# Substitutions in a minibinder against a Lentilactobacillus senioris protein

The target is an NAD(P)-binding domain-containing protein from Lentilactobacillus senioris.

Target sequence: MVLGAASPVSELVIEDLETNADVEYVFYNSDVVTPNELQVMLKGVNVIYCNLPAEDIDQNILTVFEVLRSQQQVLDRFVLLTEVGVNGELNDQAQLTAEQQEIRWQQQYAIKIIDEEEINYTVIRQSPLTRQSTGKLTIYQEGEPMPLGTVSITNVAQISLEAIFTEQFVNQSIGLLDHLTTEEAK

Starting binder sequence: GRRSRFFRLYRRDDSPIYVFAEEGEPSPGLVHVGRRRLKATVRLEGDVISITFPEIPVSLEVPLDDPEEREEILEEAVERVEEAAERLEEAR

In silico complex, binder last:
């Protein structure tokens, strides 16, 4: 299941899912998650890919897991996209507005709710998105400091598909950032 | 290690309590009490989490090293927070 289907990253993920004859998929078309809709749509789902907006993600994740628990439903993987900074990997707290800090806390809460559900999960911390294919993806591990920068929509979608379809990144929080290519250094 | 710590203080499936706390000085934060998300001032000092809510007249002192006392405090806290939040909403 794809939550947050309207995002540019999600559109690329869905496009790949649509071309794969061996995959059954369902999309949730609202940014507001409701128990009644989820109860129907989650039946038979093994993997959730969640790219909902950062605002209120903690409340939306609470709703998702309430439904999963009420249905005694087991997942193979839960994949959550967040902004960078949720692991303390940026030194930017002094630069955040009160609203930005609150949204960061909401994302931190969502991550911890997922972590405590004893399921296989992946957190993808994305740098600000760019449509330019300008650099080589670098993957940052949990606990590594991370520089400021951008990441291409294509690179985030590729990592998303790897987390959905492979055993990569199980129970990990990874940060995504594009660096200038080696060709530019030549 | 990290100076900030995430705590799940109470798990009832319908009334979880989550807090993000840092050792040292009291700091702004958010606290979840069931489905309510409340602004708070939070401090971790030794084995005690102190929580105050600027918008309601509730303060909590939660011992981390005494599971029975913690559960008792937090069970009552859910009721206190919900009651106080409802009164705030009615008062406008």
């Amino acid at each position: 299941m794809v939550l947050g289907a309207a995002s540019p990253v999600s559109e690329l993920v869905i496009e790949d899912l649509e071309t794969n004859a061996d995959v059954e998929y369902v999309f949730y078309n609202s940014d507001v998650v409701t128990p009644n809709e989820l109860q129907v749509m989650l039946k038979g789902v093994n993997v959730i890919y969640c790219n909902l907006p950062a605002e209120d993600i903690d409340q939306n994740i609470l709703t998702v897991f309430e439904v999963l628990r009420s249905q005694q439903q087991v997942l193979d993987r839960f994949v959550l996209l967040t902004e960078v900074g949720v692991n303390g990997e940026l030194n930017d707290q002094a630069q955040l507005t009160a609203e930005q800090q609150e949204i960061r806390w909401q994302q931190q809460y969502a991550i911890k709710i997922i972590d405590e559900e004893e399921i296989n999960y992946t957190v993808i911390r994305q740098s600000p998105l760019t449509r330019q294919s300008t650099g080589k993806l670098t993957i940052y591990q949990e606990g590594e400091p991370m520089p400021l920068g951008t990441v291409s929509i294509t690179n985030v979608a590729q990592i998303s598909l790897e987390a959905i379809f492979t055993e990569q990144f199980v129970n990990q929080s990874i940060g995504l950032l594009d660096h200038l290519t080696t060709e530019e250094a030549k | 290690g990290r100076r900030s710590r995430f705590f799940r203080l109470y798990r009832r499936d319908d009334s979880p309590i989550y807090v993000f706390a840092e050792e040292g000085e009291p700091s702004p934060g958010l606290v979840h009490v069931g489905r309510r998300r409340l602004k708070a001032t939070v401090r971790l000092e030794g084995d005690v989490i102190s929580i105050t809510f600027p918008e309601i007249p509730v303060s909590l002192e939660v011992p981390l090293d005494d599971p029975e006392e913690r559960e008792e405090i937090l069970e009552e806290a859910v009721e206190r927070v919900e009651e106080a939040a409802e009164r705030l909403e009615e008062a406008r």

Every structure and every effect on binding described here was predicted by computation, and none was measured.

1. The first variant changed the binder's Arg11 to Asn, Tyr18 to Trp and His32 to Glu. Arg11, in a loop, had only grazed the target's Glu116. Tyr18, on the second strand, had rested on the target's Tyr109, while His32, on the third, had packed against the target's Tyr109 and Asp58 and hydrogen-bonded to the aspartate. The modelled interface deteriorated relative to the starting design, and the binder could no longer be placed reliably. A glutamate facing Asp58 would put two negative charges together, which may have contributed, although the three substitutions were not separated.

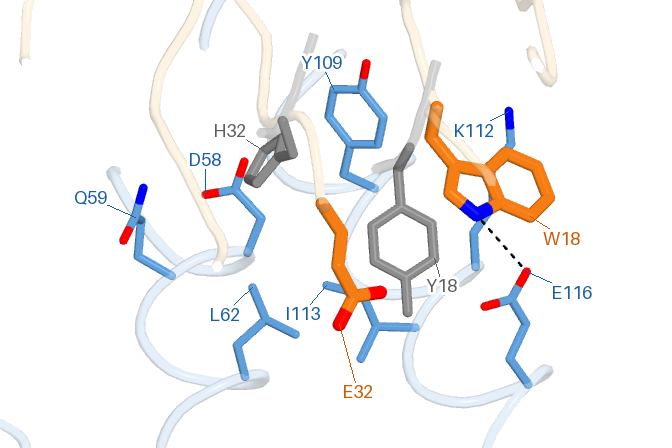
Tyr18 to Trp and His32 to Glu near the target's Asp58, Tyr109 and Glu116, with old side chains in gray, new ones in orange and target residues in blue. Dashes in these pictures mark polar contacts in a single prediction; the text follows the consensus of the predictions, so the two can differ.

2. Again from the starting design, the binder's Arg8 went to Lys, Tyr18 to Arg and Arg35 to Lys. Arg8, on the first strand, had formed a salt bridge with the target's Glu116, and Tyr18 had lain against the target's Tyr109. Arg35 had reached from a loop to a target helix, hydrogen-bonding to Gln59 and Thr63, packing on Leu62 and pairing with Glu66. The result was a deterioration of the modelled interface, with no dependable binding position. Lysine keeps arginine's charge but lacks the flat guanidinium group that can serve several partners at once. That could have mattered at position 35, as could the loss of the ring at 18.

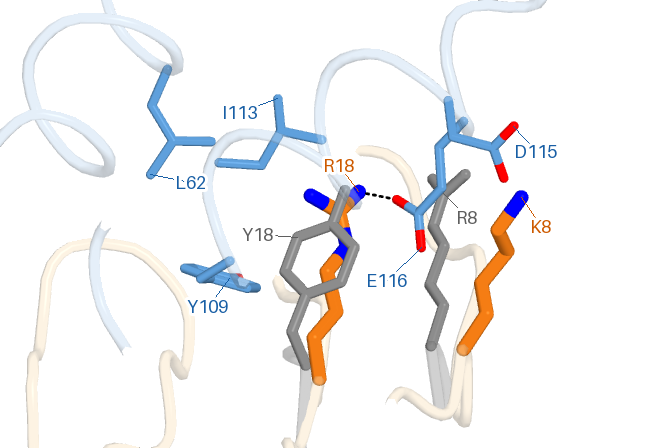
Tyr18 to Arg and Arg8 to Lys, with the target's Tyr109, Ile113, Asp115 and Glu116.

3. This variant combined Arg8 to Leu, Arg11 to Asn and His32 to Ser. The two binder arginines had contacted the target's Glu116, the first through a salt bridge and the second only lightly, and His32 had touched the target's Asp58 and Tyr109. The modelled interface deteriorated, and the arrangement of the complex was uncertain. Serine is probably too short to span both of the histidine's partners, but the simultaneous removal of two positive charges near Glu116 left the cause open.

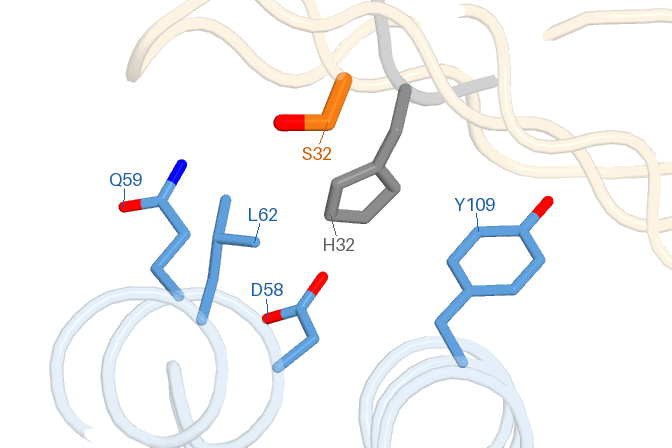
His32 to Ser beside the target's Asp58, Gln59, Leu62 and Tyr109.

4. A single substitution, Ile17 to Val, removed one methyl group from a residue on the binder's second strand that had no persistent contact with the target. The modelled interface improved, making this the best design so far. Valine made no lasting contact either, so the contacts did not explain the gain. A small adjustment within the sheet, next to the binder's Tyr18, was one possibility.

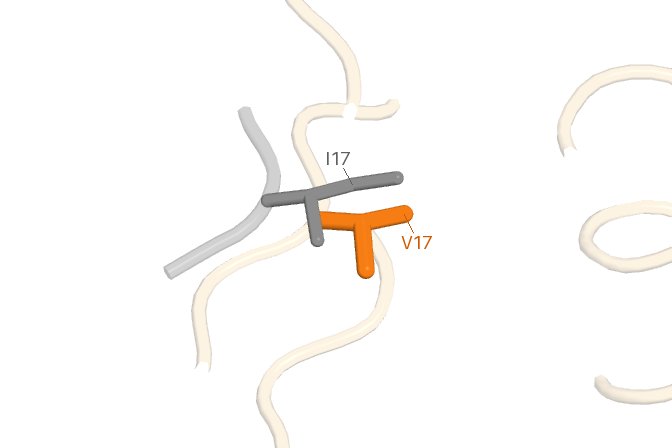
Ile17 to Val, with no target residue near enough to be drawn.

5. On the Val17 design, the binder's Arg8 was changed to Glu, Tyr10 to Gln and His32 to Tyr. Arg8 had paired with the target's Glu116, Tyr10 had made no regular contact, and His32 had hydrogen-bonded to the target's Asp58 while packing on it and on Tyr109. Here the modelled interface improved greatly, and all three substitutions were carried forward. Tyr32 kept the histidine's contacts. Glu8 formed a salt bridge with the target's Lys112, though it also sat close to the like-charged Glu116, and Gln10 stayed out of the interface.

The binder also shifted on the target. Its Ser4 gained a hydrogen bond to the target's Trp105, its Glu22 packed on that same ring, and its Tyr18 gained a hydrogen bond to the target's Glu116. In exchange, the target's Tyr109 lost its packing with the binder's Phe6 and its hydrogen bonds with the backbone of Phe20 and Leu30. The larger ring at position 32 may have helped seat the sheet in this new position, but no substitution could be credited on its own.

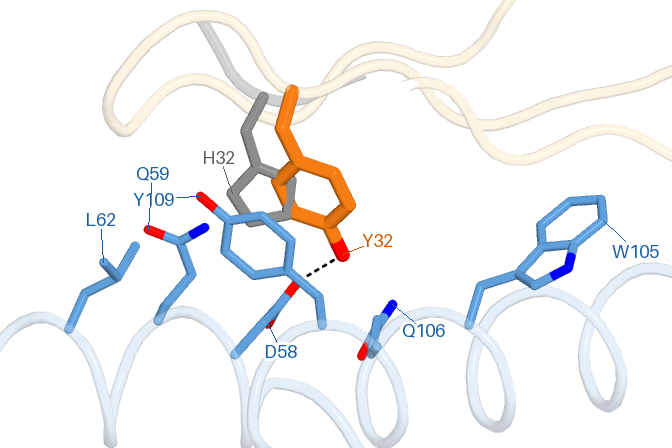
His32 to Tyr among the target's Asp58, Gln59, Leu62, Trp105, Gln106 and Tyr109.

6. Next came three conservative substitutions in the binder: Ile49 to Leu on the fifth strand, and Leu74 to Ile and Val81 to Ile in the helix. None of the old residues had touched the target consistently. An improvement in the modelled interface followed, and this became the best design so far. The new side chains also stayed clear of the target, and the only contact change was that the binder's Arg35 stopped packing on the target's Glu66. That did not account for the gain, which may have come from better packing within the binder.

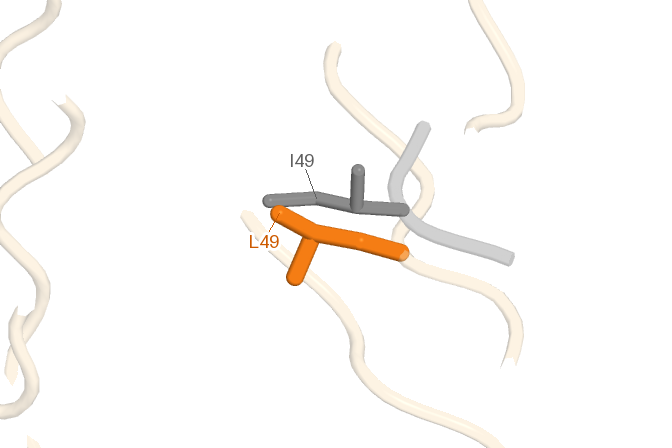
Ile49 to Leu, with no target residue within drawing range.

7. The binder's Ser15, in a loop, was changed to Arg, and Thr41, on the fourth strand, to Glu. Neither had made a stable contact with the target. The modelled interface was essentially unchanged, so the sixth variant remained the best design so far. Neither new charge found a steady partner on the target, which probably explained the lack of effect.

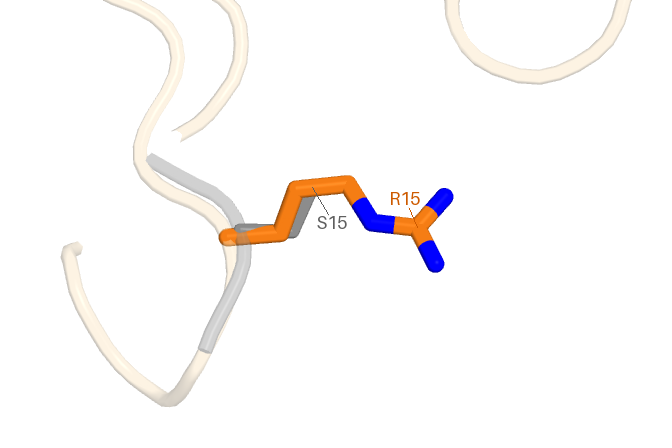
Ser15 to Arg, with no target residue close enough to show.

8. Thr41 to Glu was then made alone, at a binder position that had lain outside the interface. The modelled interface held level, and the substitution was not kept. The glutamate again had no lasting contact with the target. This made it unlikely that the previous variant had concealed two opposing effects.

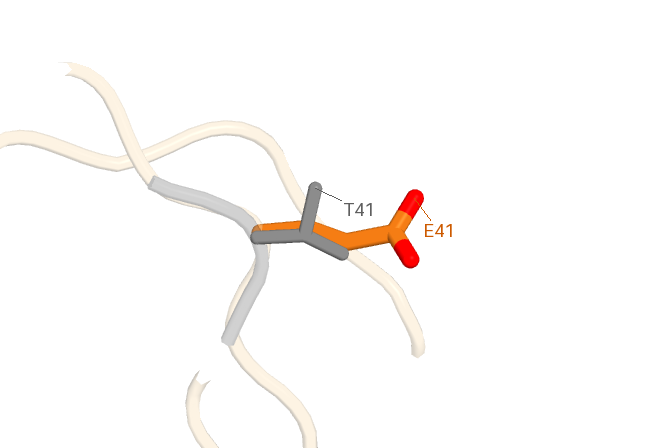
Thr41 to Glu, with no target residue nearby to draw.

9. Arg37 to Leu altered a residue on the binder's fourth strand that had formed salt bridges with the target's Asp56 and Asp58, packed on Asp58 and Gln106, and hydrogen-bonded to Gln106. The modelled interface deteriorated sharply, leaving no trustworthy placement of the binder, and the substitution was dropped. Because it was made alone, the loss could be assigned to this position. Leucine has neither a charge nor a side-chain hydrogen-bond donor, so it presumably left the two aspartates without their partner.

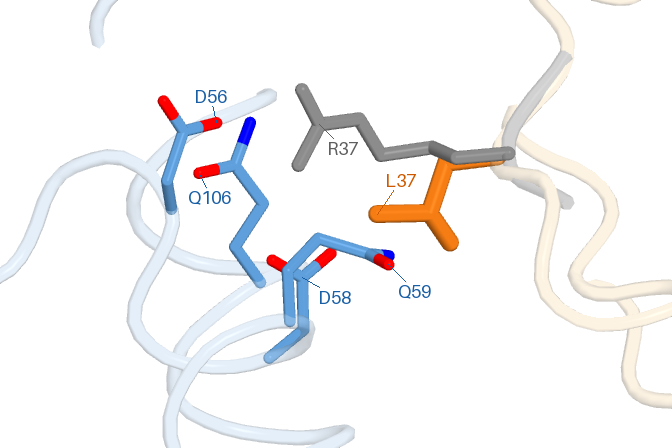
Arg37 to Leu, laid onto the earlier design's pose, with the target's Asp56, Asp58, Gln59 and Gln106.

10. Glu8 to Gln removed the charge from a binder residue that had paired with the target's Lys112 while lying near the target's Glu116. The modelled interface neither improved nor deteriorated appreciably, and Glu8 was retained. Gln8 had no persistent target contact, while the binder's Phe20 gained packing on Lys112. Losing an attraction and a repulsion together may have roughly cancelled out. The result also suggested that this salt bridge was not the main source of the fifth variant's gain.

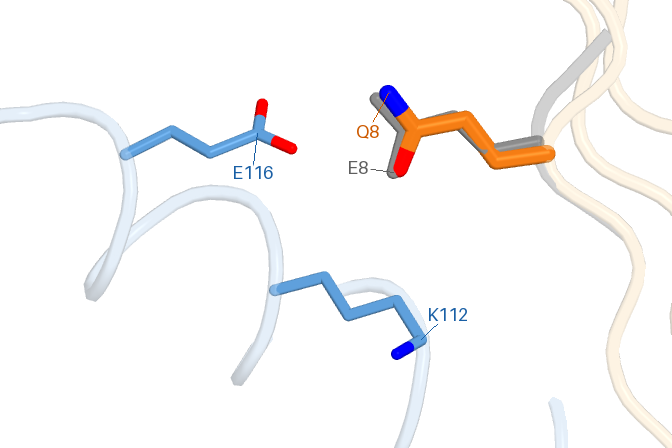
Glu8 to Gln near the target's Lys112 and Glu116.

11. This variant paired Tyr32 to Met with Arg35 to Tyr. The binder's Tyr32 had contacted the target's Asp58 and Tyr109, and Arg35 had engaged the target's Gln59, Leu62, Thr63 and Glu66. Compared with the best design so far, the modelled interface deteriorated, and neither substitution was kept. Met32 packed on the target's Trp105, Gln106 and Tyr109 but made no hydrogen bond to Asp58. Tyr35 still reached all four of the arginine's partners, although the salt bridge with Glu66 became a hydrogen bond. The binder's Glu8 also lost its salt bridge to the target's Lys112, and its Arg37 stopped packing on Asp58. The new packing apparently could not replace the lost interactions with acidic residues, but either substitution could have been responsible.

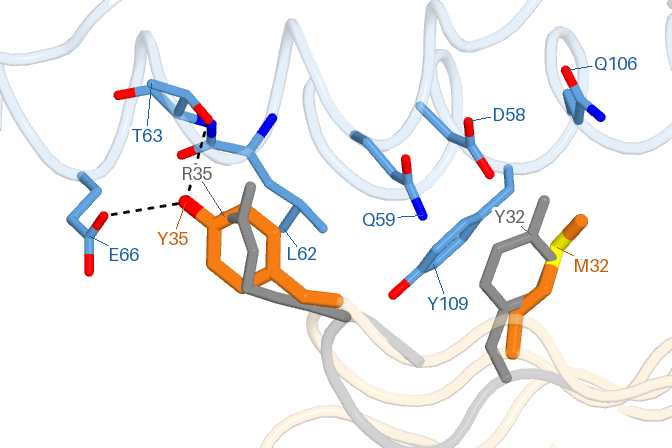
Arg35 to Tyr and Tyr32 to Met, with the target's Asp58, Leu62, Thr63, Glu66 and Tyr109.

12. At the binder's N-terminus, Gly1 went to Asn. The glycine had only brushed the target's Gln95. There was no real change in the modelled interface, and the glycine stayed. Asn1 packed on Asp92 in a target loop, while the binder's Arg11 came close to the target's like-charged Lys112. A contact at a chain end, which is usually mobile, was probably worth little.

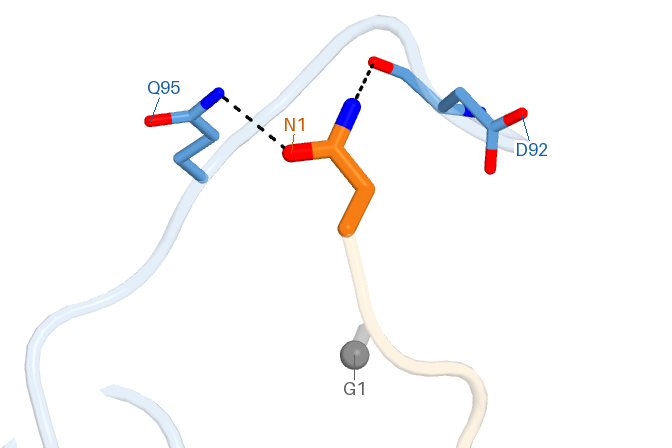
Gly1 to Asn beside the target's Asp92 and Gln95.

13. Two adjacent loop residues of the binder were changed, Ser15 to Arg and Pro16 to Ser. Ser15 had made no steady contact, and Pro16 had touched the target's Tyr109 only faintly. With this pair the modelled interface improved, and both entered the best design so far. Arg15 remained out of contact, and Ser16 just reached the target's Glu116. Elsewhere, the binder's Arg35 gained a hydrogen bond to the target's Gln59, and its Arg11 approached the target's Lys112 despite their shared charge. Since Arg15 had made no difference in the seventh variant, releasing the proline's backbone constraint was the likelier cause, though Ser16 was never tested alone.

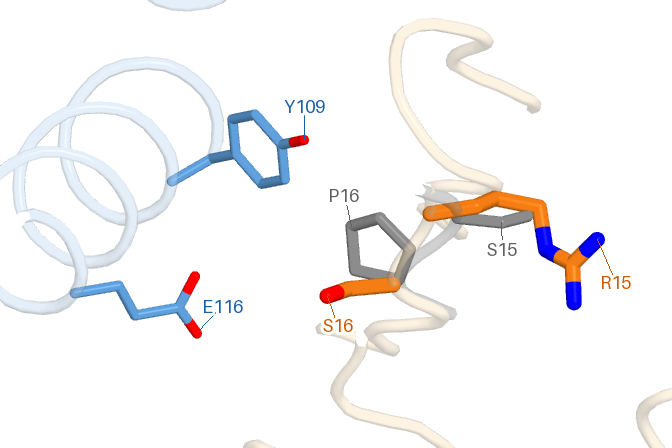
Pro16 to Ser and Ser15 to Arg, with the target's Tyr109 and Glu116.

14. On that design, the binder's Ser4 was changed to Glu, Gly34 to Ile and Arg37 to Ile. Ser4, on the first strand, had hydrogen-bonded to the target's Trp105, and the loop backbone at Gly34 to the target's Tyr109. Arg37 had held the target's Asp56, Asp58 and Gln106. A large deterioration of the modelled interface resulted, with no convincing bound arrangement, and the variant was set aside. Given the earlier leucine result, losing Arg37 was probably enough. A branched side chain at 34 could also have strained the loop, and the effect of Glu4 could not be distinguished.

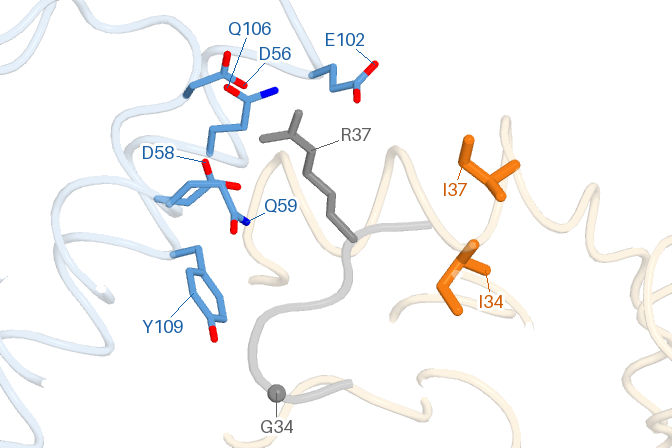
Arg37 to Ile and Gly34 to Ile, laid onto the earlier design's pose, with the target's Asp56, Asp58, Gln106 and Tyr109.

15. The binder's Ala21 went to Ile and Tyr32 to Asn. Ala21, on the second strand, had skimmed the target's Trp105, and Tyr32 had hydrogen-bonded to the target's Asp58 and packed on both it and Tyr109. The modelled interface deteriorated markedly, so neither substitution was adopted. Ile21 still made only marginal contact with Trp105, and Asn32 kept the packing on Tyr109 but lost Asp58. The binder's Glu8 and Arg11 moved away from their charged neighbours on the target, breaking the salt bridge from Glu8 to Lys112. Its Ser16 gained a hydrogen bond to the target's Glu116, and its Asp13 packed on the target's Arg69, close to the like-charged Glu117. The short, nonaromatic asparagine was the more plausible cause, but an effect of Ile21 could not be excluded.

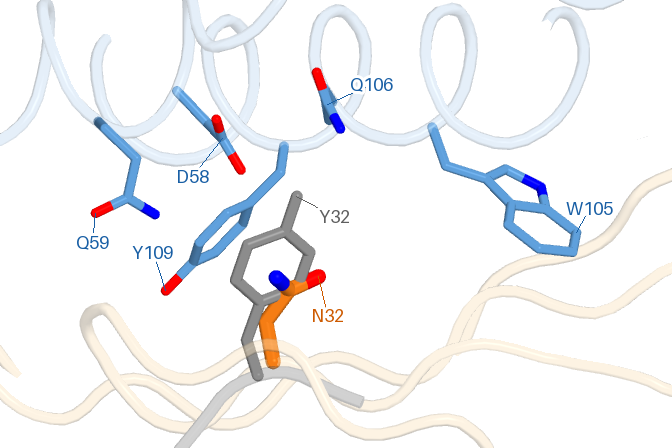
Tyr32 to Asn among the target's Asp58, Gln59, Trp105, Gln106 and Tyr109.

The thirteenth variant was the best overall, with a confidently predicted interface that was greatly improved over the start. It carried Arg8 to Glu, Tyr10 to Gln, Ser15 to Arg, Pro16 to Ser, Ile17 to Val, His32 to Tyr, Ile49 to Leu, Leu74 to Ile and Val81 to Ile.

Final binder sequence: GRRSRFFELQRRDDRSVYVFAEEGEPSPGLVYVGRRRLKATVRLEGDVLSITFPEIPVSLEVPLDDPEEREEIIEEAVERIEEAAERLEEAR

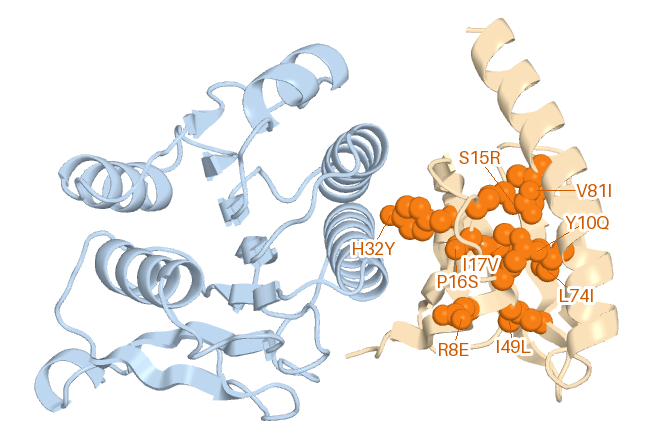
The whole final complex, with the target in pale blue, the binder in pale orange and the side chains that differ from the start as orange spheres.

For this target, the predictions favored a binder that met the acidic patch with positive charge and hydrogen-bond donors. The clearest case was Arg37, facing the target's Asp56, Asp58 and Gln106, where both variants with an aliphatic residue fared far worse. At binder position 32 they favored an aromatic ring able to hydrogen-bond to the target's Asp58 while packing on Tyr109, with tyrosine in the best design. At 35 they favored arginine, spanning the target's Gln59, Leu62, Thr63 and Glu66. The evidence at 32 and 35 came only from combined substitutions.

In the final model, the binder's sheet covered the target helix bearing Trp105, Tyr109 and Lys112, largely through the aromatic and hydrophobic side chains of Phe6, Tyr18, Phe20 and Leu30. The binder's Ser4 and Gly34 added hydrogen bonds, and its Arg11 and Tyr18 engaged the target's Glu116. Binder position 8 accepted glutamate or glutamine, positions 1 and 41 tolerated the substitutions tried, and conservative hydrophobic substitutions away from the interface brought predicted gains. The predictions argued against removing the charge at 37 and, less firmly, against giving up the ring at 32 or the arginine at 35.